The target is hydroxyisourate hydrolase from Dothideomycetes.

Target sequence: MSTTSASARIKALSNHLSVPPQHSTSTPSMSTEKKPPITCHVLDTTLGRPGPNIPVTLTLHPATAANAESPTKFSGLTNTDGRVVSWTPSSPFSSASLEEVFKQEGDQKYTLSFDTEAYFGERGVKTFFPEVEVKFLVRQEAKGEHYHVPVLLGPFGYTTYRGS

Starting minibinder: SPDDLEVKEAKEALYSFIRKMQRNGVKVKIKMREIGGAILVIDVEAEGSGETLEITSGVPIENKKMLALTFDIIKLLLKIFFRKYLANQ

All structures here, and all verdicts on whether a substitution strengthens, weakens or preserves binding, are computed rather than measured.

The first variant, T56S, is classified as affinity-neutral in the prediction. Binder T56 sits in strand 3 and pairs with target T160 through a backbone hydrogen bond, which serine keeps. A bond between main-chain atoms does not need threonine's methyl group, which probably explains the tolerance. Binder L77 loses its contact with target L152 at no apparent cost. The starting design remains the running best.

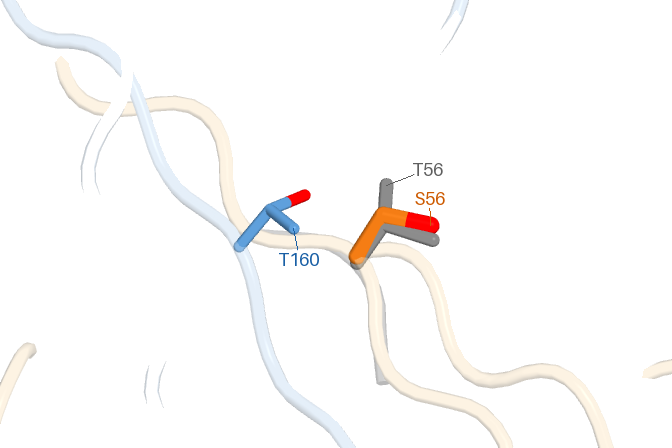
T56S beside target T160, with the old side chain in gray, the new one in orange and the target in blue. In every panel, a dashed line is a polar contact in that particular model; some don't hold up in repeat predictions, and the text doesn't count them.

Compared with the running best, the binder carrying L76I shows a loss of predicted affinity. L76, on helix 2, lies against target I10, L13, S14 and L17, a largely hydrophobic stretch. The isoleucine variant cannot be placed reliably, so its contacts are unknown. Moving the side-chain branch closer to the backbone may spoil the fit, even though size and hydrophobicity hardly change.

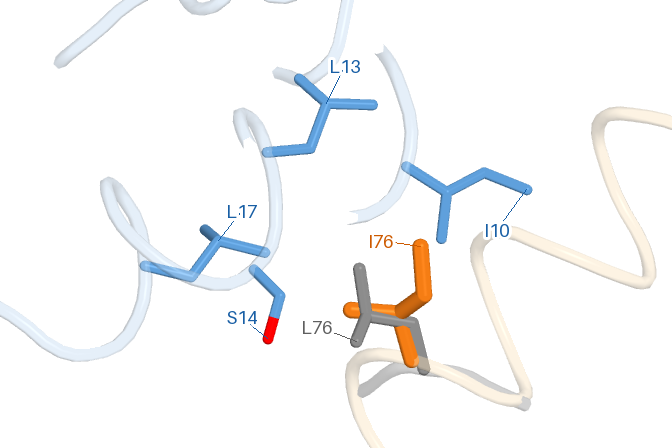
L76I with target I10, L13, S14 and L17.

Bottom line on I80K: predicted binding is essentially unaffected. I80, also on helix 2, rests against target L17, whereas lysine makes a hydrogen bond to that residue's backbone. This looks like an even trade of nonpolar packing for a polar interaction, and the running best stays as it is.

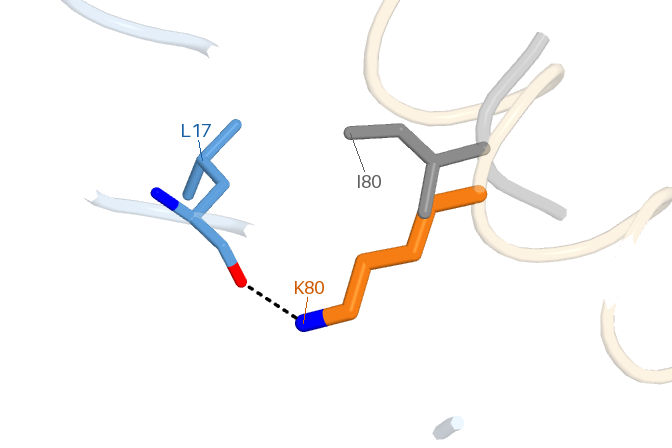
I80K next to target L17.

For variant E62S, the computed classification is strongly affinity-reducing. E62 is in a binder loop and has no persistent contact with the target, and the serine variant has no dependable bound arrangement. The contacts don't explain this loss, but it warns against assuming that a residue without a partner is free to change.

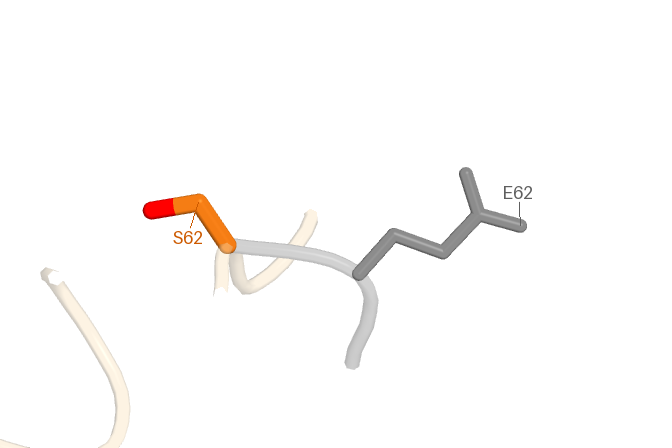
E62S, with the variant overlaid on the earlier design's pose and no target residue near enough to draw.

Relative to the running best, the binder with L77Y shows a large drop in predicted affinity. From helix 2, L77 reaches target L152 and Y161. With tyrosine there, it is unclear how the binder sits. A rigid ring tipped with a hydroxyl may be too bulky or too polar for a site that accommodates leucine.

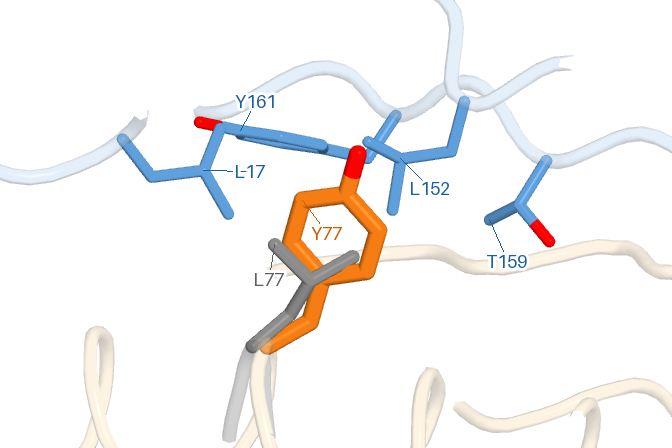
L77Y among target L17, L152, T159 and Y161.

The verdict on I55Y: much poorer predicted binding. I55 contacts target Y161 from strand 3, and the tyrosine variant gives no trustworthy pose to compare. Binder L53 and L77 also lean on target Y161, so crowding around that ring is a plausible cause.

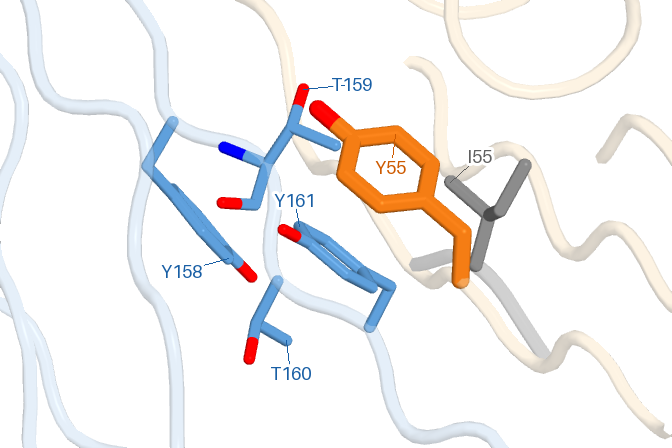
I55Y, overlaid on the earlier design's pose, with target Y158, T159, T160 and Y161.

The variant combining T52Y, I55M and L69M is classed as affinity-neutral by prediction. On strand 3, Y52 keeps the backbone pairing with target S164 and adds a hydrogen bond from its own backbone to that residue, while M55 still meets target Y161. On helix 2, M69 retains target I10 and also reaches T45. Binder I80 picks up target S14, and binder F81 picks up target Y161 and G163, though binder L77 loses target L152.

Flexible methionine may fit at position 55 where tyrosine does not, although the other substitutions could mask a cost. The added contacts bring no clear benefit, and the variant is set aside.

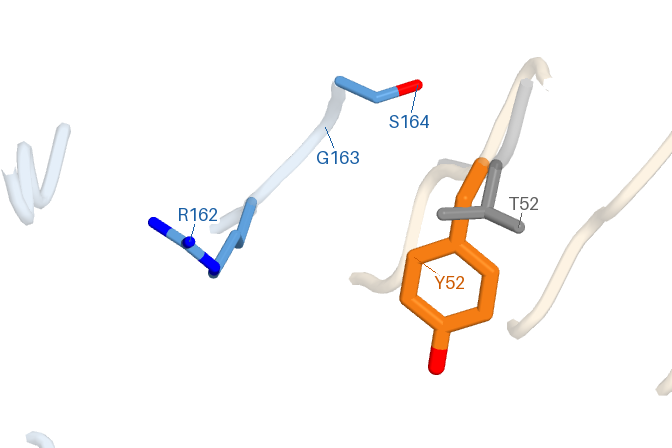
T52Y alongside target R162, G163 and S164.

Against the running best, the binder carrying E12D, G58V and I80K shows a large gain in predicted affinity. Position 12, on helix 1, has no lasting target contact as either acid. V58 keeps glycine's backbone hydrogen bond with target Y158 and now lays a side chain against that tyrosine. K80 packs against target L17, as isoleucine did.

G58V is the tempting explanation, since valine favors strands and supplies a nonpolar surface that glycine lacks, and I80K alone was neutral. Still, no variant isolates it, so the credit belongs to the set. All three substitutions enter the new running best.

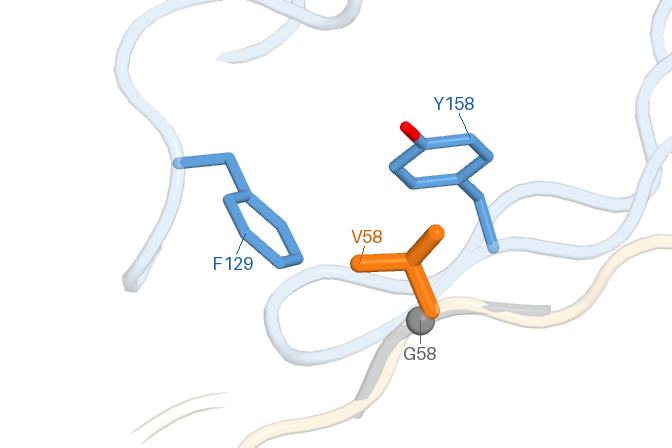
G58V with target F129 and Y158.

Bottom line on L77M: far weaker binding is predicted. In the running best, L77 touches target L17, L152 and Y161. Methionine keeps the latter two but exchanges L17 for target T159. Taken with L77Y, this suggests that the site prefers leucine's compact, branched shape, and that hydrophobicity alone is not enough.

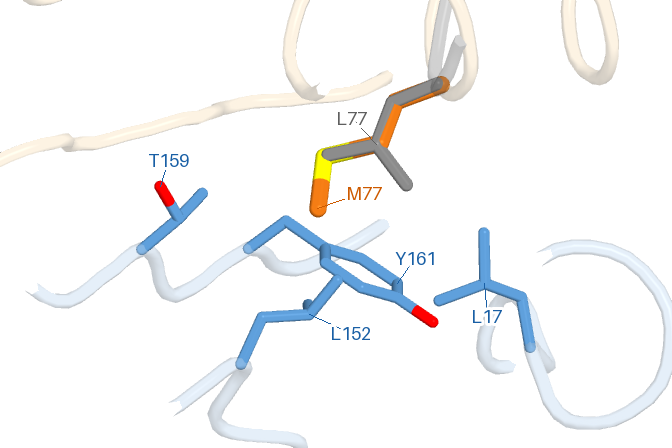
L77M surrounded by target L17, L152, T159 and Y161.

The variant with L69K, I73V and L76Y is computed to be strongly affinity-reducing. All three sit on helix 2. K69 gives up leucine's contact with target I10 and only grazes target T45 and T46. The shorter V73 keeps target T159 but loses T45 and L152. Y76 merely brushes target I10, S14 and L17, where leucine packed against these and L13. Binder D72 also loses target I10. The helix appears to loosen along its whole contact face, though the blame cannot be assigned to one substitution.

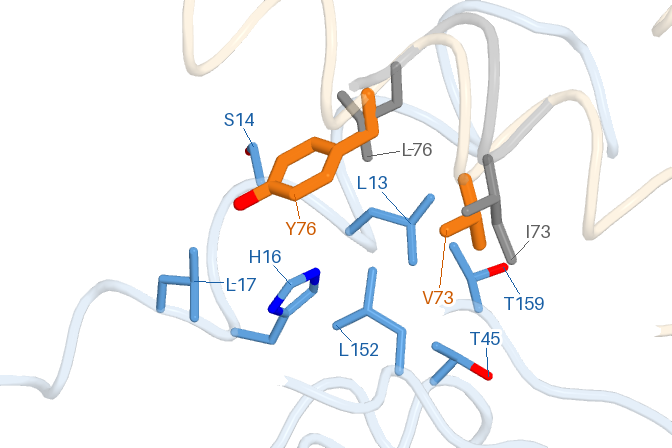
L76Y and I73V with target L13, S14, H16, L17, T45, L152 and T159.

In comparison to the running best, the binder with E54D, S57L and L77W suffers a large loss of modelled affinity. Beforehand, E54 pairs with the backbone of target R162, S57 hydrogen-bonds to target T159, and L77 sits among target L17, L152 and Y161. Afterward, the binder's placement is too uncertain to read. Leucine removes a hydroxyl from strand 3, aspartate generally suits strands poorly, and tryptophan adds bulk at an already sensitive position. Any of these could contribute.

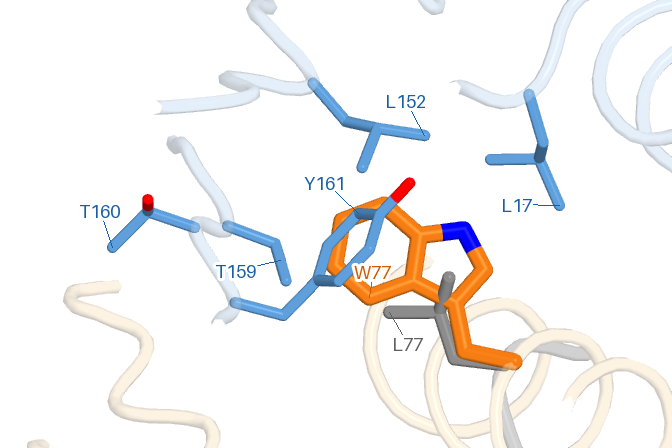
L77W, superimposed on the earlier design's pose, with target L17, L152, T159, T160 and Y161.

The upshot of I39T: improved predicted binding. I39, on strand 2, packs against target F128, while the smaller threonine only just reaches it. Elsewhere, binder L53 gains target V19, and binder K80 forms hydrogen bonds with target S14, including its backbone. Threonine keeps the strand-friendly branching with less bulk, which might let the binder settle differently, but the local contact alone does not explain the gain. I39T is carried forward.

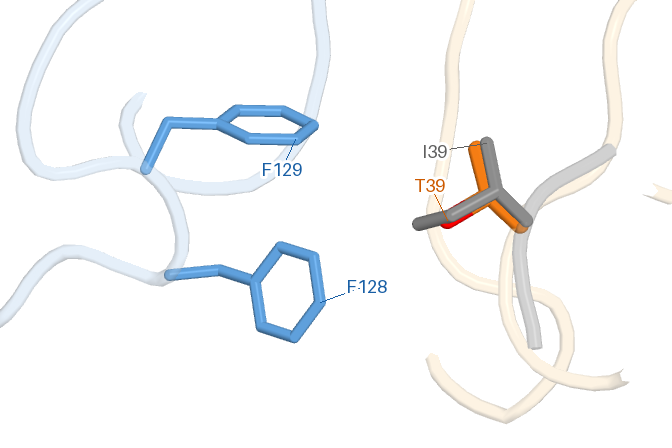
I39T near target F128 and F129.

Variant L53I has a predicted classification of affinity-neutral. This strand 3 residue keeps target Y161 as isoleucine but lets go of target V19. Binder T52 gains a hydrogen bond to the backbone of target S164, binder L77 regains target L17, and binder F81 takes over from binder K84 against target P20. These small shifts seem to cancel, and leucine stays.

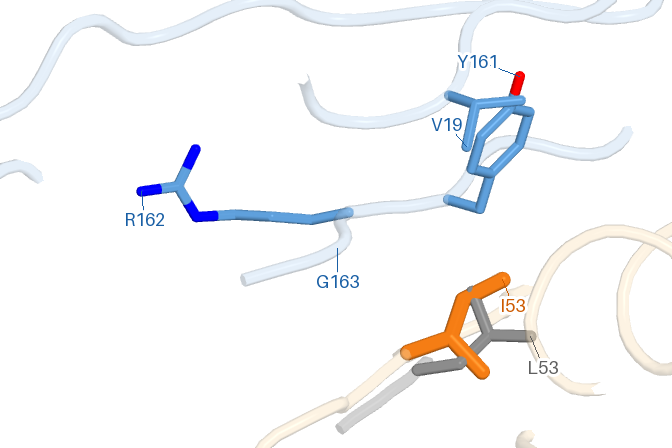
L53I with target V19, Y161, R162 and G163.

Compared with the running best, the binder carrying M66A gains predicted affinity. Position 66, on helix 2, touches target F156 as either methionine or alanine. Alanine favors helices and has no long side chain to immobilize on binding, so it may make that contact more cheaply. The contacts themselves offer no reason for the gain: binder L53 loses target V19, binder I55 loses target Y161, and binder K80 loses its bond to the backbone of target S14. M66A joins the running best.

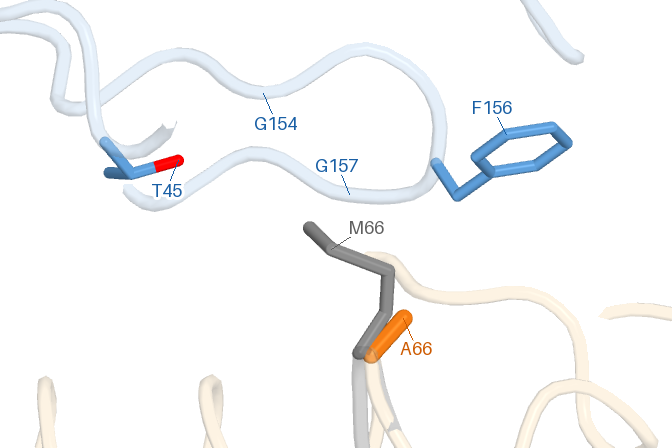
M66A with target T45, G154, F156 and G157.

Bottom line on T52E, V58K and A66Q together: poorer predicted binding. E52 preserves the backbone pairing with target S164. K58 still pairs with and packs against target Y158, even adding a hydrogen bond to it, but lacks valine's contact with target F129. Q66 touches target G157 as well as F156, while binder N63 loses target F156. Long polar side chains may suit this aromatic region less well than small nonpolar ones, although their effects cannot be separated from that of T52E. None is kept.

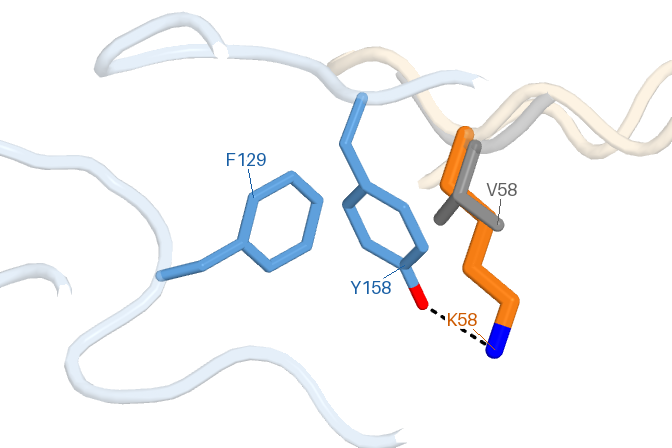
V58K beside target F129 and Y158.

Variant P60A is classified as affinity-enhancing in the prediction. P60, on strand 3, lies against target F128 and F156. Alanine retains both and adds a backbone hydrogen bond with target F156. Proline has no amide hydrogen to donate, so replacing it probably allows the strand pairing to extend. Binder T39 now packs against target F128, binder V59 meets target G157, and binder K80 recovers its bond to the backbone of target S14. This becomes the running best.

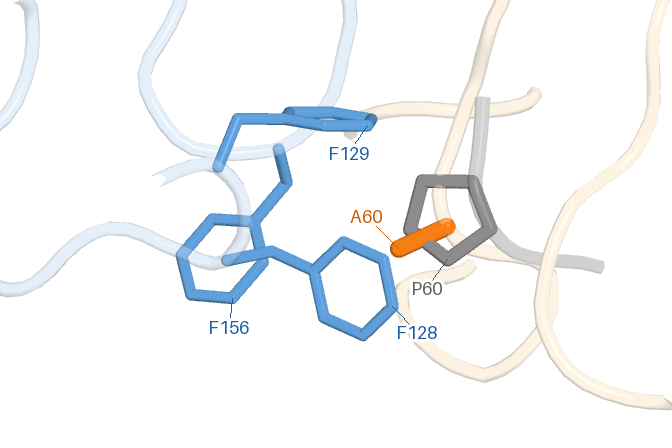
P60A with target F128, F129 and F156.

Relative to the running best, the binder with T56Y shows no clear change in predicted affinity. Tyrosine keeps the backbone hydrogen bond with target T160 and adds packing against it. As with T56S, the main chain seems to be what matters at this position, and threonine is retained.

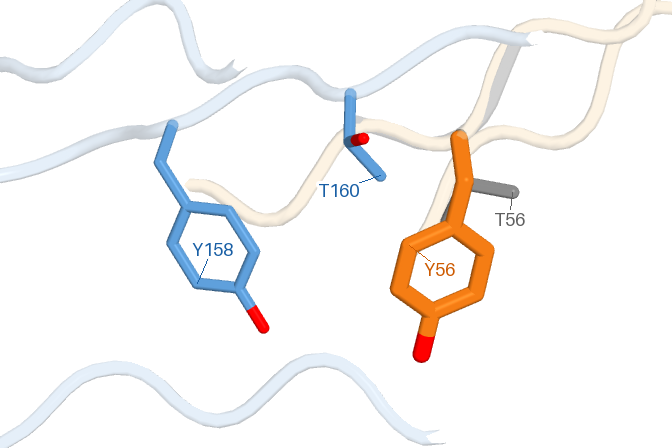
T56Y next to target Y158 and T160.

The best design overall carries E12D, I39T, G58V, P60A, M66A and I80K. It is predicted to bind far better than the starting design, and its interface is modelled with confidence.

Final sequence: SPDDLEVKEAKDALYSFIRKMQRNGVKVKIKMREIGGATLVIDVEAEGSGETLEITSVVAIENKKALALTFDIIKLLLKKFFRKYLANQ

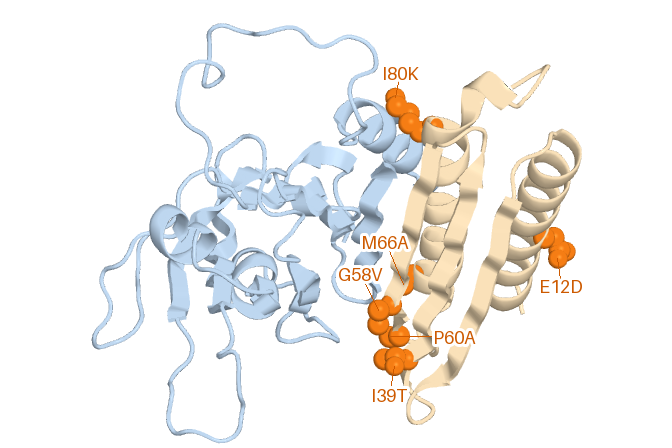
The final complex, with the target in pale blue, the binder in pale orange and side chains that differ from the start as orange spheres.

For this target, the predictions favor a binder strand that pairs along the target's F156 to S164 segment. Binder positions 52, 54, 56, 58 and 60 make backbone hydrogen bonds with target S164, R162, T160, Y158 and F156, respectively, and binder S57 hydrogen-bonds to target T159. Position 56 accepts small or large side chains, while position 60 does better with alanine than proline. Around target F128, F129, F156 and Y158, compact binder residues are favored: threonine at 39, alanine at 60 and 66, and probably valine at 58, where the evidence comes only from combined substitutions.

They also favor a closely fitted, largely nonpolar face on helix 2, with L69 against target I10, I73 against target T45 and T159, L76 against target I10, S14 and L17, and L77 against target L17 and Y161. Leucine is preferred at 76 and 77 over every alternative tried, whereas position 80 accommodates lysine. The things to avoid, by these predictions, are aromatic bulk at binder positions 55 and 77, even conservative replacements of those two leucines, and serine in place of binder E62, despite its lack of a steady target contact.